# Antibody Fv design against a Terasakiella polyketide cyclase

Target, polyketide cyclase from Terasakiella: MYVNSKSLTVNVSAEKLFNFLSTPENLPKWAINYCHSIQKDGDVYRIHGPMGESYFHIKADAQSGVIDMYGGSSKDTLHPFPSRVVTLPDGSAHLTMTCVMMEDLSEDDIKKLEQSFAEEFDMLRQQVTA

Starting VH and VL, each numbered sequentially: VH: EVQLVESGGGLIQPGGSLRLSCVVSGFIFRFSAISWIRQAPGKGLEWVSVIIFGGVTHYADSVKGRFTISRDSSQNTLYLQMNSLRAEDTAVYYCARDEPYLDAWGQGTLVTVSS VL: DIQMTQSPSPLSASVGDRVTITCQASQDIYNFLNWYQQKPGKAPKLLIHDASTLQAGVPSRFSGSGSGTDFTFTISSLQPEDIATYYCQQFDKYPETFGGGTKVEIK

Predicted structure:
């Protein structure tokens, strides 16, 4: 089992970061190693990317700053990627996001995966500060 | 550098079985969607099968129930088990990374089904 | 299954001609369509993805357009090295499907 929690501090309001992340159409703009394209399909989204066709959904609560992203290869078996955006005392935004994978990963695979996450968080920073 | 290398093709009689292999490198194989595509001599391309994240598989109708795609992530190897082979299964078989564009292809391996 | 109808099936043109190949899907596939070039004895090569996005390293004389069910692939000025068979491929839903191919020849 692989568990990774990542965080990002960015000098924008928490509202701006929250609104960007909670908008499914923004996913291919930052999650570039997960989502190449996205299309609404009723109450969920279909995505295409390196992992094949999958489904995506967001439950977000602006009051708490919680953004629960759900993904999976079936509409009926979606797994959460929990995240939360909070305001720091200096007015900047702070995001935490947790990824859980049940597979046993080699050290080399873990390095590649963590580099992929770092790239996506860098893209997210660029998108919200532009 | 992304590389895919197929092997295991050959001559087989109708009704026989054959297992193709595709050894990959240069990407995270365990999470990636990888497809088999075939081309009969002088004919067009036919998508055969994919394995995607979570071990989920999909097949063309022409091969359902006869072919099984699988992978061994510890050996970076994709397999296609072909059973109950027919003359119309004669083709060059390619493996390809499916991102969802087929942007990296192997060189192919020839399967000939003939009495 | 999504059927892909590609035309013309064979095509003859002169060097310098504008070449147009069409592909029609049996249902809406949005922009989830790719174009491939295949030369004899070789694996196919991706030219265009998502209907209109040119793959890196592909010459700008190649282009694609369309969405929904009707798609067009264009070579703005045919070169001798463009003699090949061209395929469209939808990836909206599994099973993925290819068009029947268009063999482009120089007359």
């Amino acid at each position: 089992m692989y568990v990774n929690s990542k965080s990002l501090t960015v000098n924008v309001s928490a509202e701006k970061l929250f609104n960007f992340l909670s908008t499914p159409e923004n996913l291919p703009k930052w999650a570039i190693n997960y989502c190449h394209s996205i299309q609404k399909d009723g109450d969920v989204y279909r995505i295409h990317g390196p992992m094949g066709e999958s489904y995506f959904h967001i439950k977000a609560d602006a009051q708490s700053g919680v953004i629960d992203m759900y993904g999976g290869s079936s509409k009926d078996t979606l797994h959460p990627f929990p995240s939360r955006v909070v305001t720091l005392p200096d007015g900047s935004a702070h995001l935490t996001m947790t990824c859980v994978m049940m597979e046993d990963l080699s050290e080399d695979d873990i390095k590649k995966l963590e580099q992929s996450f770092a790239e996506e968080f860098d893209m997210l920073r660029q998108q919200v500060t532009a | 550098e992304v590389q895919l290398v197929e092997s295991g093709g050959g001559l087989i009689q109708p009704g026989g079985s054959l297992r193709l292999s595709c050894v990959v490198s240069g990407f995270i194989f365990r999470f990636s969607a990888i497809s088999w595509i075939r081309q009969a001599p002088g004919k067009g391309l036919e998508w055969v099968s994919v394995i995607i994240f979570g071990g989920v598989t999909h097949y063309a109708d022409s091969v359902k129930g006869r072919f099984t795609i699988s992978r061994d992530s510890s050996q970076n190897t994709l397999y296609l088990q072909m059973n109950s082979l027919r003359a119309e299964d004669t083709a060059v078989y390619y493996c390809a990374r499916d991102e969802p564009y087929l942007d990296a292809w192997g060189q192919g391996t020839l399967v000939t089904v003939s009495s | 299954d999504i059927q892909m109808t590609q035309s013309p099936s064979p095509l003859s043109a002169s060097v310098g001609d504008r070449v147009t190949i069409t592909c029609q899907a049996s249902q809406d596939i949005y922009n989830f369509l790719n174009w491939y070039q295949q030369k004899p004895g070789k694996a196919p090569k991706l030219l265009i993805h998502d209907a209109s996005t040119l793959q890196a390293g592909v010459p700008s004389r190649f282009s694609g357009s369309g969405s929904g069910t009707d798609f067009t692939f264009t070579i703005s000025s045919l070169q001798p090295e463009d003699i090949a068979t061209y395929y469209c491929q939808q990836f909206d839903k599994y099973p993925e499907t290819f068009g029947g191919g268009t063999k482009v020849e120089i007359k």

All structures and binding outcomes here were computational predictions, and none was measured.

## Round 1

VH Glu99Lys improved predicted binding over the starting design and became the reference. Both side chains rested against target Pro50, so the contacts did not explain the gain, although the switch to a positive charge may have suited the surroundings.

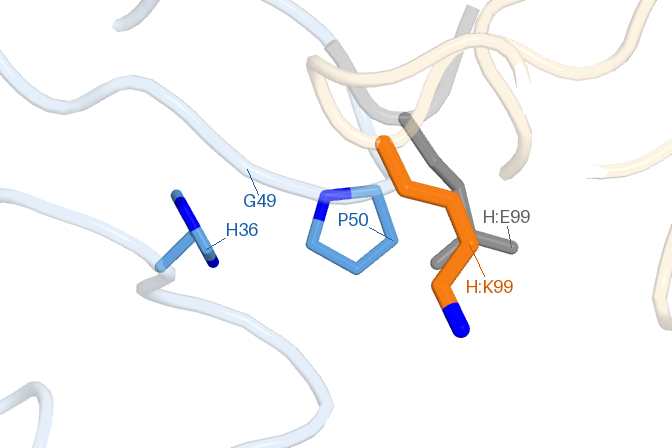
VH Glu99Lys near target His36, Gly49 and Pro50, with the old side chain gray, the new one orange and target residues blue. Each close-up shows one of several predicted models, with close polar atoms joined by dashes; a bond that most other predictions lack is treated as absent in the text.

## Round 2

For VH Phe31Leu with VL Glu96Arg, modelled binding improved, and both replacements were carried forward. VH Phe31 had covered hydrophobic target Met51, Met101, Leu105 and Leu113, whereas the smaller leucine kept only Met101. VL Arg96 grazed target His48, where glutamate had made no lasting contact. VH Ile28 and Phe53 also reached target Asp109 and Glu103, respectively. Neither replacement could be credited alone.

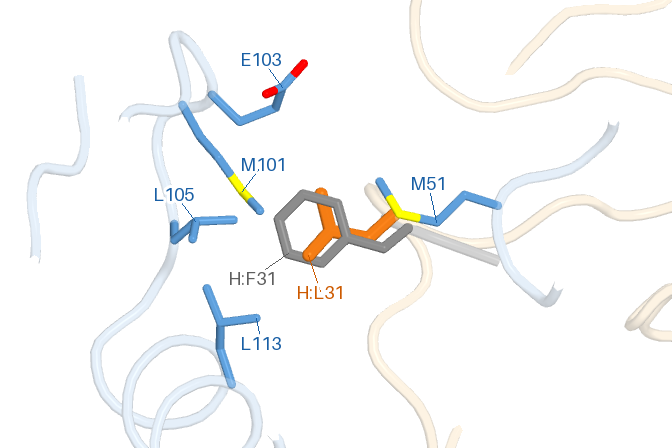
VH Phe31Leu near target Met51, Met101, Leu105 and Leu113.

## Round 3

VH Ile52Glu with VH Phe53Tyr left the predicted interaction about the same, and the reference stood. Both positions kept their contacts, and VH Glu52 added a hydrogen bond to the target Glu53 backbone. New salt bridges joined VH Arg30 to target Glu103 and VL Arg96 to target Glu53. The cost of stripping water from charged groups may have offset these additions.

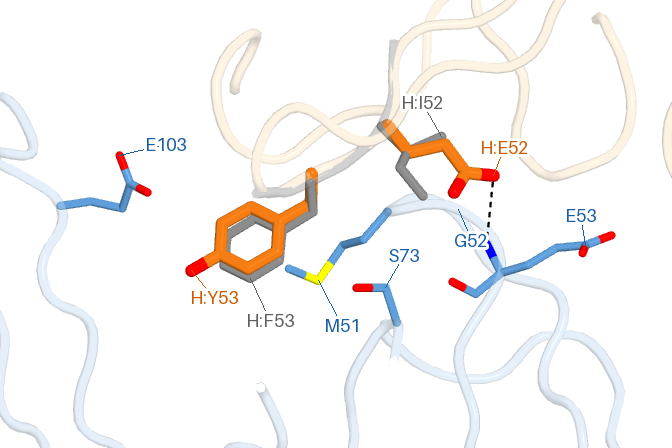
VH Ile52Glu and Phe53Tyr near target Met51, Gly52, Glu53 and Glu103.

## Round 4

Of the reference and the VL Tyr30Asn variant, neither was the better predicted binder, so the reference stayed. Tyrosine had leaned on target Gln39, which asparagine only brushed, suggesting that this ring contact contributed little.

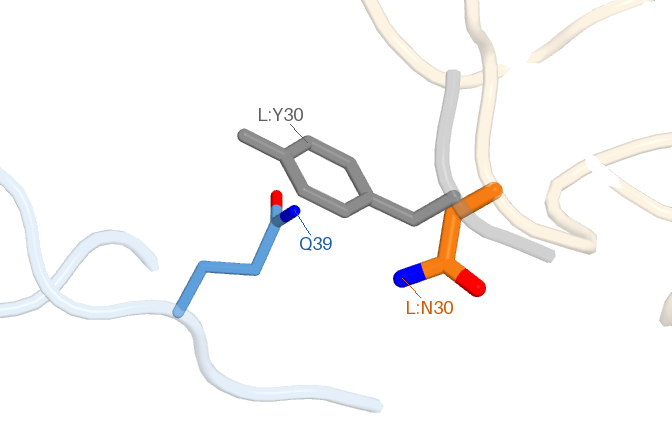
VL Tyr30Asn beside target Gln39.

## Round 5

VH Lys99Tyr was evaluated for binding, and the prediction was unfavorable, so lysine was kept. Both residues touched target Pro50. Since lysine outperformed both glutamate and tyrosine with that same contact, its positive charge was a plausible advantage.

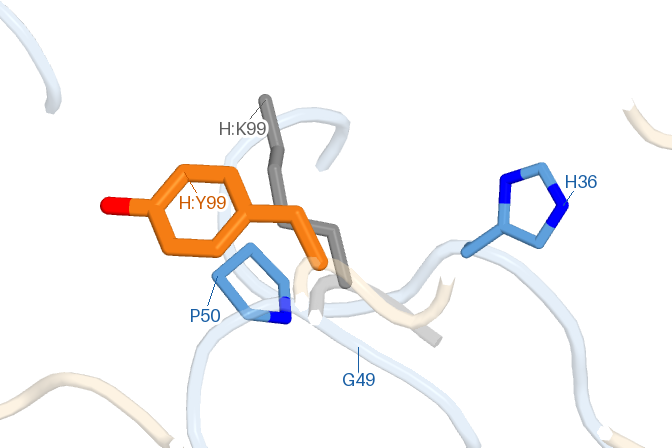
VH Lys99Tyr near target His36, Gly49 and Pro50.

## Round 6

With VH Arg30Ala, VH Tyr101Phe and VL Tyr30Asn, the modelled hold on the target tightened, and all three entered the reference. VH Ala30 gave up arginine's hydrogen bond to the target Asp104 backbone and only skimmed Glu103, Leu105 and Asp109. Neighboring VH Leu31 traded target Met101 for Leu105 and Leu113, possibly a better hydrophobic fit. VH Phe101 kept tyrosine's contact with target His36, and VL Asn30 again only brushed target Gln39. That VL replacement had been neutral alone, pointing toward the VH pair without separating them.

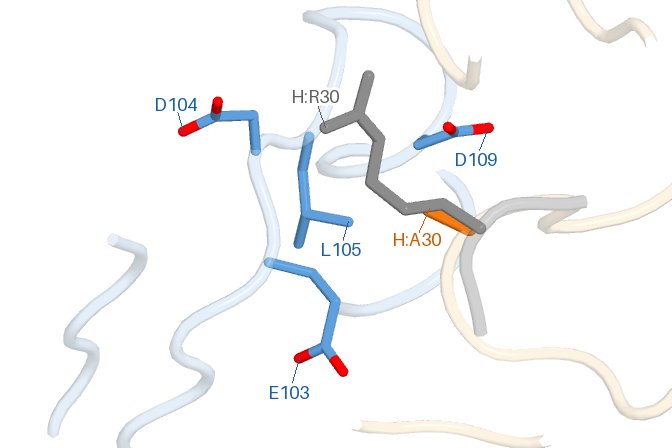
VH Arg30Ala near target Glu103, Asp104, Leu105 and Asp109.

## Round 7

VH Phe53Tyr did essentially nothing to predicted binding and was not kept. The backbone hydrogen bond and packing with target Met51 survived. Tyrosine exchanged packing against target Ser54, Gly72 and Ser73 for hydrogen bonds to Glu103 and, through its backbone, Ser73, apparently an even trade.

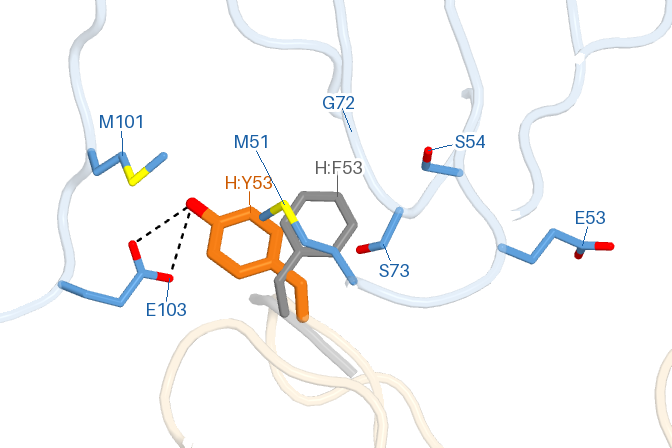
VH Phe53Tyr near target Met51, Ser54, Gly72, Ser73 and Glu103.

## Round 8

For VH Ala33Glu, Ile52Met and Val56Tyr together, computed binding deteriorated sharply, and the reference stood. The three positions kept their respective contacts with target Pro50, Gly52 and Ser73, and VH Glu33 also met Gly52. VH Phe53 shifted from target Ser54 and Gly72 toward Met101 and Glu103. Crowding or a buried charge beside the target loop may have been responsible, but no replacement was isolated.

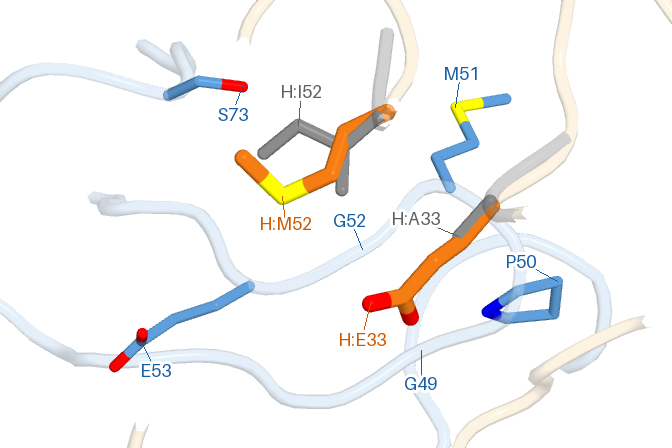
VH Ala33Glu and Ile52Met near target Pro50, Gly52 and Ser73.

## Round 9

VH His58Lys left the modelled interaction essentially alone and was not adopted. Neither side chain engaged the target consistently, and losing the contact between VH Val56 and target Ser73 carried no evident cost.

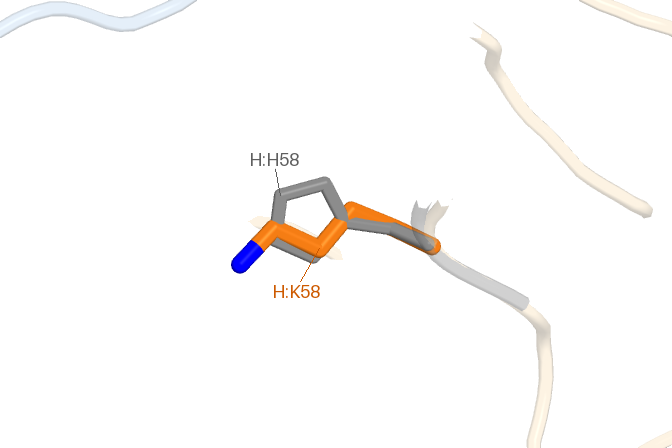
VH His58Lys, with no target residue close enough to draw.

## Round 10

Between the reference and the VH Pro100Asn variant, the better predicted binder was the reference, by far. Proline had nestled against target His36 and His48, while asparagine retained only His48. VH Phe53 also left target Ser54, Gly72 and Ser73. Proline's rigid ring probably both shaped CDR-H3 and offered a nonpolar face to the histidines.

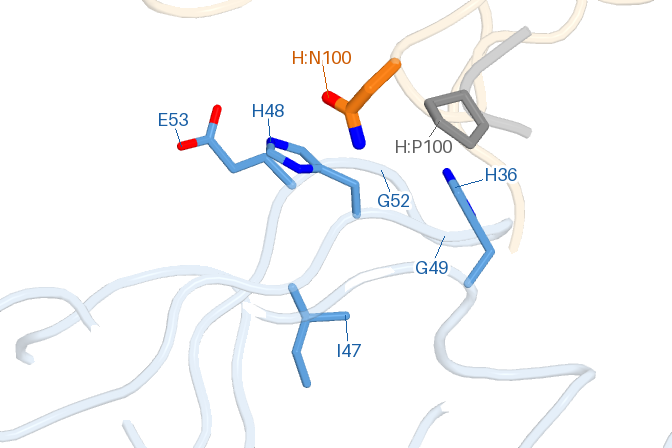
VH Pro100Asn near target His36, His48 and Gly49.

## Round 11

VH Ile52Leu with VH Pro100Thr received an unfavorable binding prediction and was dropped. VH Leu52 touched target Ser73 instead of Gly52, while VH Thr100 kept target His48 but exchanged His36 for Gly52. The backbone hydrogen bonds from VH Ala33 and Phe53 to target Pro50 and Met51 disappeared. This fitted a preference for proline, although either replacement could have contributed.

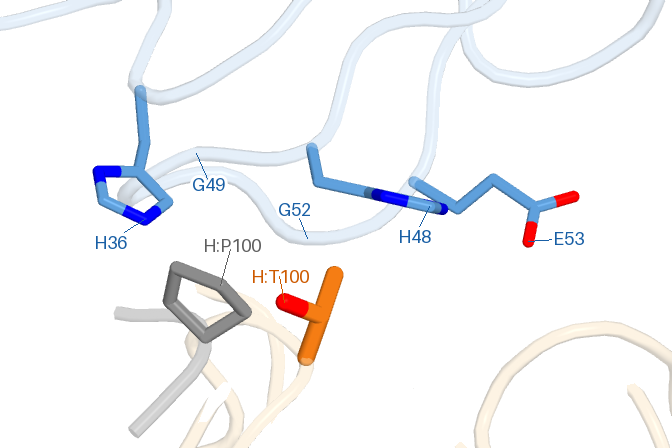
VH Pro100Thr near target His36, His48 and Gly52.

## Round 12

With VH Gly54Leu, the predicted hold on the target was about unchanged, and glycine stayed. Leucine preserved the backbone hydrogen bond to target Glu103 and added contact with Met102, so there seemed to be room for a side chain but little reward.

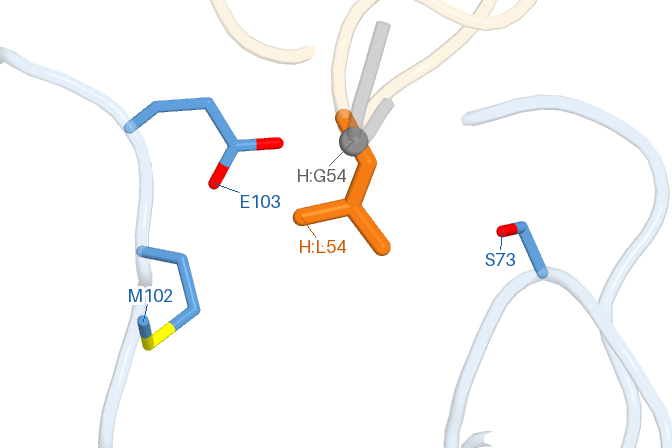
VH Gly54Leu near target Ser73, Met102 and Glu103.

## Round 13

VH Pro100Met with VL Phe91Leu and Asp92Thr greatly reduced predicted binding and was discarded. In the reference, VH Pro100 and VL Phe91 both lay against target His36 and His48, and VL Asp92 formed a salt bridge with target Arg46. The variant could not be placed reliably on the target, so its contacts were unknown.

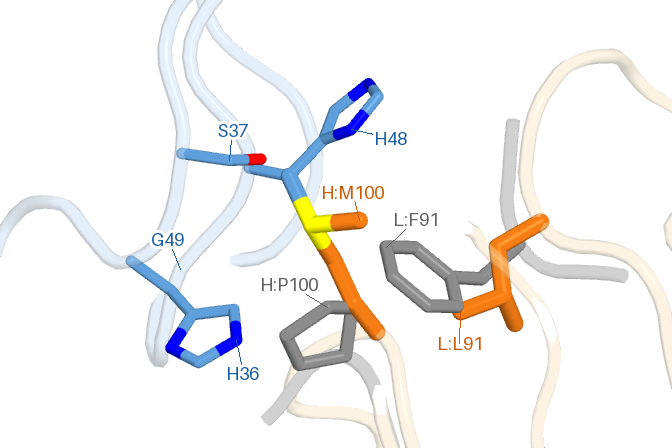
VH Pro100Met and VL Phe91Leu with target His36, Ser37, His48 and Gly49.

## Round 14

For VH Ala33Met, VH Gly54Phe and VL Tyr94Thr, modelled binding fell far below the reference, which stood. VH Met33 kept the backbone bond to target Pro50 and added contact with Gly52. VH Phe54 lost the hydrogen bond to target Glu103, and VL Thr94 scarcely reached target Glu53, where tyrosine had packed and bonded to the backbone. Lost hydrogen bonds and crowding at VH position 33 were both plausible causes.

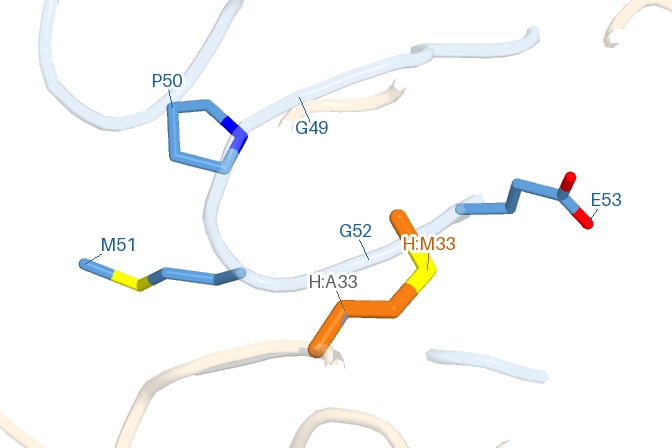
VH Ala33Met near target Pro50, Met51 and Gly52.

## Round 15

VL Phe32Met with VL Tyr94Asp greatly weakened the predicted interaction and was not retained. The antibody bound in a different modelled pose, with VL position 32 moving from target Ser37, Gln39 and His48 to Tyr55 and Lys75. VL position 94 left target Glu53 for Ser74, Asp76 and Thr77. An aspartate near target Glu53 may have disfavored the original pose, but it was not tested alone.

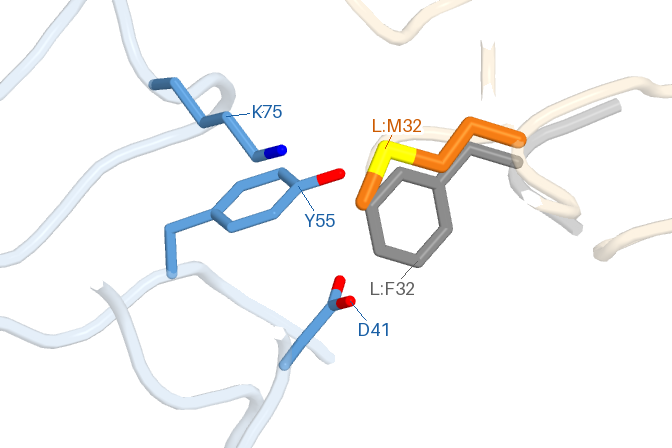
VL Phe32Met near target Asp41, Tyr55 and Lys75, with the old binder laid onto the new pose.

## Round 16

Of the reference and the VL Phe32Asn variant, neither was expected to bind better, and phenylalanine remained. Its packing against target Ser37, Gln39 and His48 dwindled to glancing contacts with the last two. The ring therefore seemed dispensable, which cast more suspicion on VL Tyr94Asp in round 15.

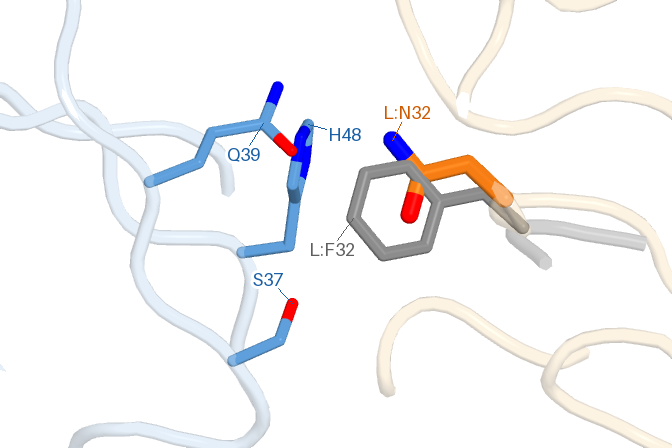
VL Phe32Asn near target Ser37, Gln39 and His48.

## Round 17

VH Gly26Arg with VH Asp98Asn was computed to be unfavorable for binding, and the reference stood. Before and after, VH position 26 only grazed target Lys112, as position 98 did target Gly49 and Pro50, so direct contacts did not explain the loss. Farther away, VL Phe32 lost target Ser37 and VL Phe91 lost target His36, suggesting an indirect effect.

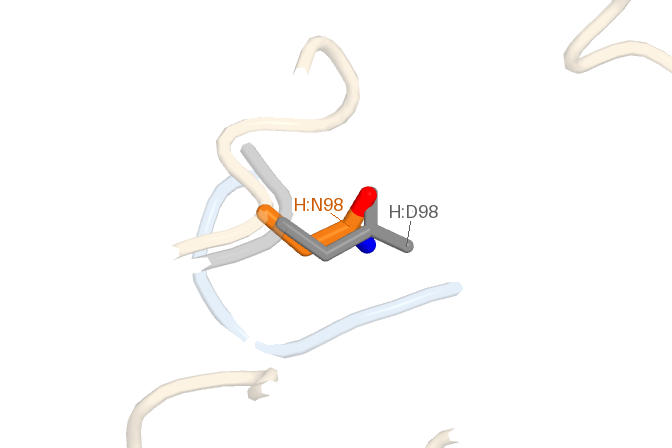
VH Asp98Asn, with no target residue close enough to draw.

## Final design and target preferences

The best design was the reference from round 6, predicted to bind far better than the start and modelled with a confident interface. It carried VH Arg30Ala, Phe31Leu, Glu99Lys and Tyr101Phe, plus VL Tyr30Asn and Glu96Arg.

Final sequences: VH: EVQLVESGGGLIQPGGSLRLSCVVSGFIFALSAISWIRQAPGKGLEWVSVIIFGGVTHYADSVKGRFTISRDSSQNTLYLQMNSLRAEDTAVYYCARDKPFLDAWGQGTLVTVSS VL: DIQMTQSPSPLSASVGDRVTITCQASQDINNFLNWYQQKPGKAPKLLIHDASTLQAGVPSRFSGSGSGTDFTFTISSLQPEDIATYYCQQFDKYPRTFGGGTKVEIK

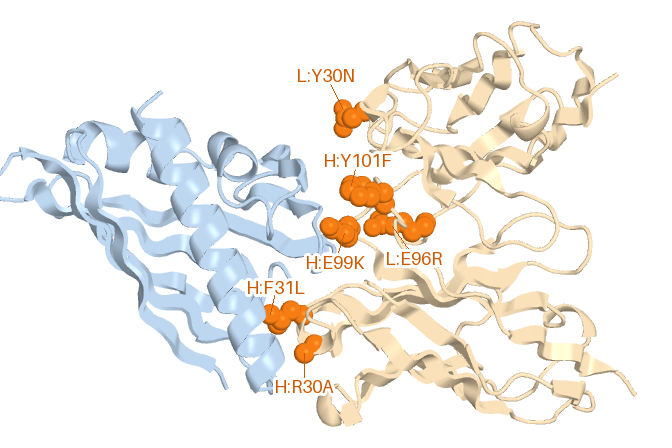
The final complex, with the target pale blue, the binder pale orange and side chains that differ from the start as orange spheres.

The predictions favored rings against target His36 and His48, most clearly VH Pro100, accompanied by VH Phe101 and VL Phe91. At the target loop, they favored VH Lys99 beside Pro50 and backbone hydrogen bonds from a small VH Ala33 and an aromatic VH residue 53 to Pro50 and Met51. The best model also placed aliphatic VH Ile28 and Leu31 against target Leu113, acidic VL Asp92 against target Arg46, and VL Tyr94 against target Glu53, although none of these was tested alone.

The predictions tolerated the single replacements at VH positions 54 and 58 and VL positions 30 and 32, and extra polar contacts around VH positions 52 and 53 brought no gain. They argued against replacing VH Pro100 or putting glutamate or tyrosine at VH position 99. On the weaker evidence of combined replacements, they also disfavored enlarging VH Ala33, removing the VL Tyr94 ring, and pairing VH Gly26Arg with Asp98Asn.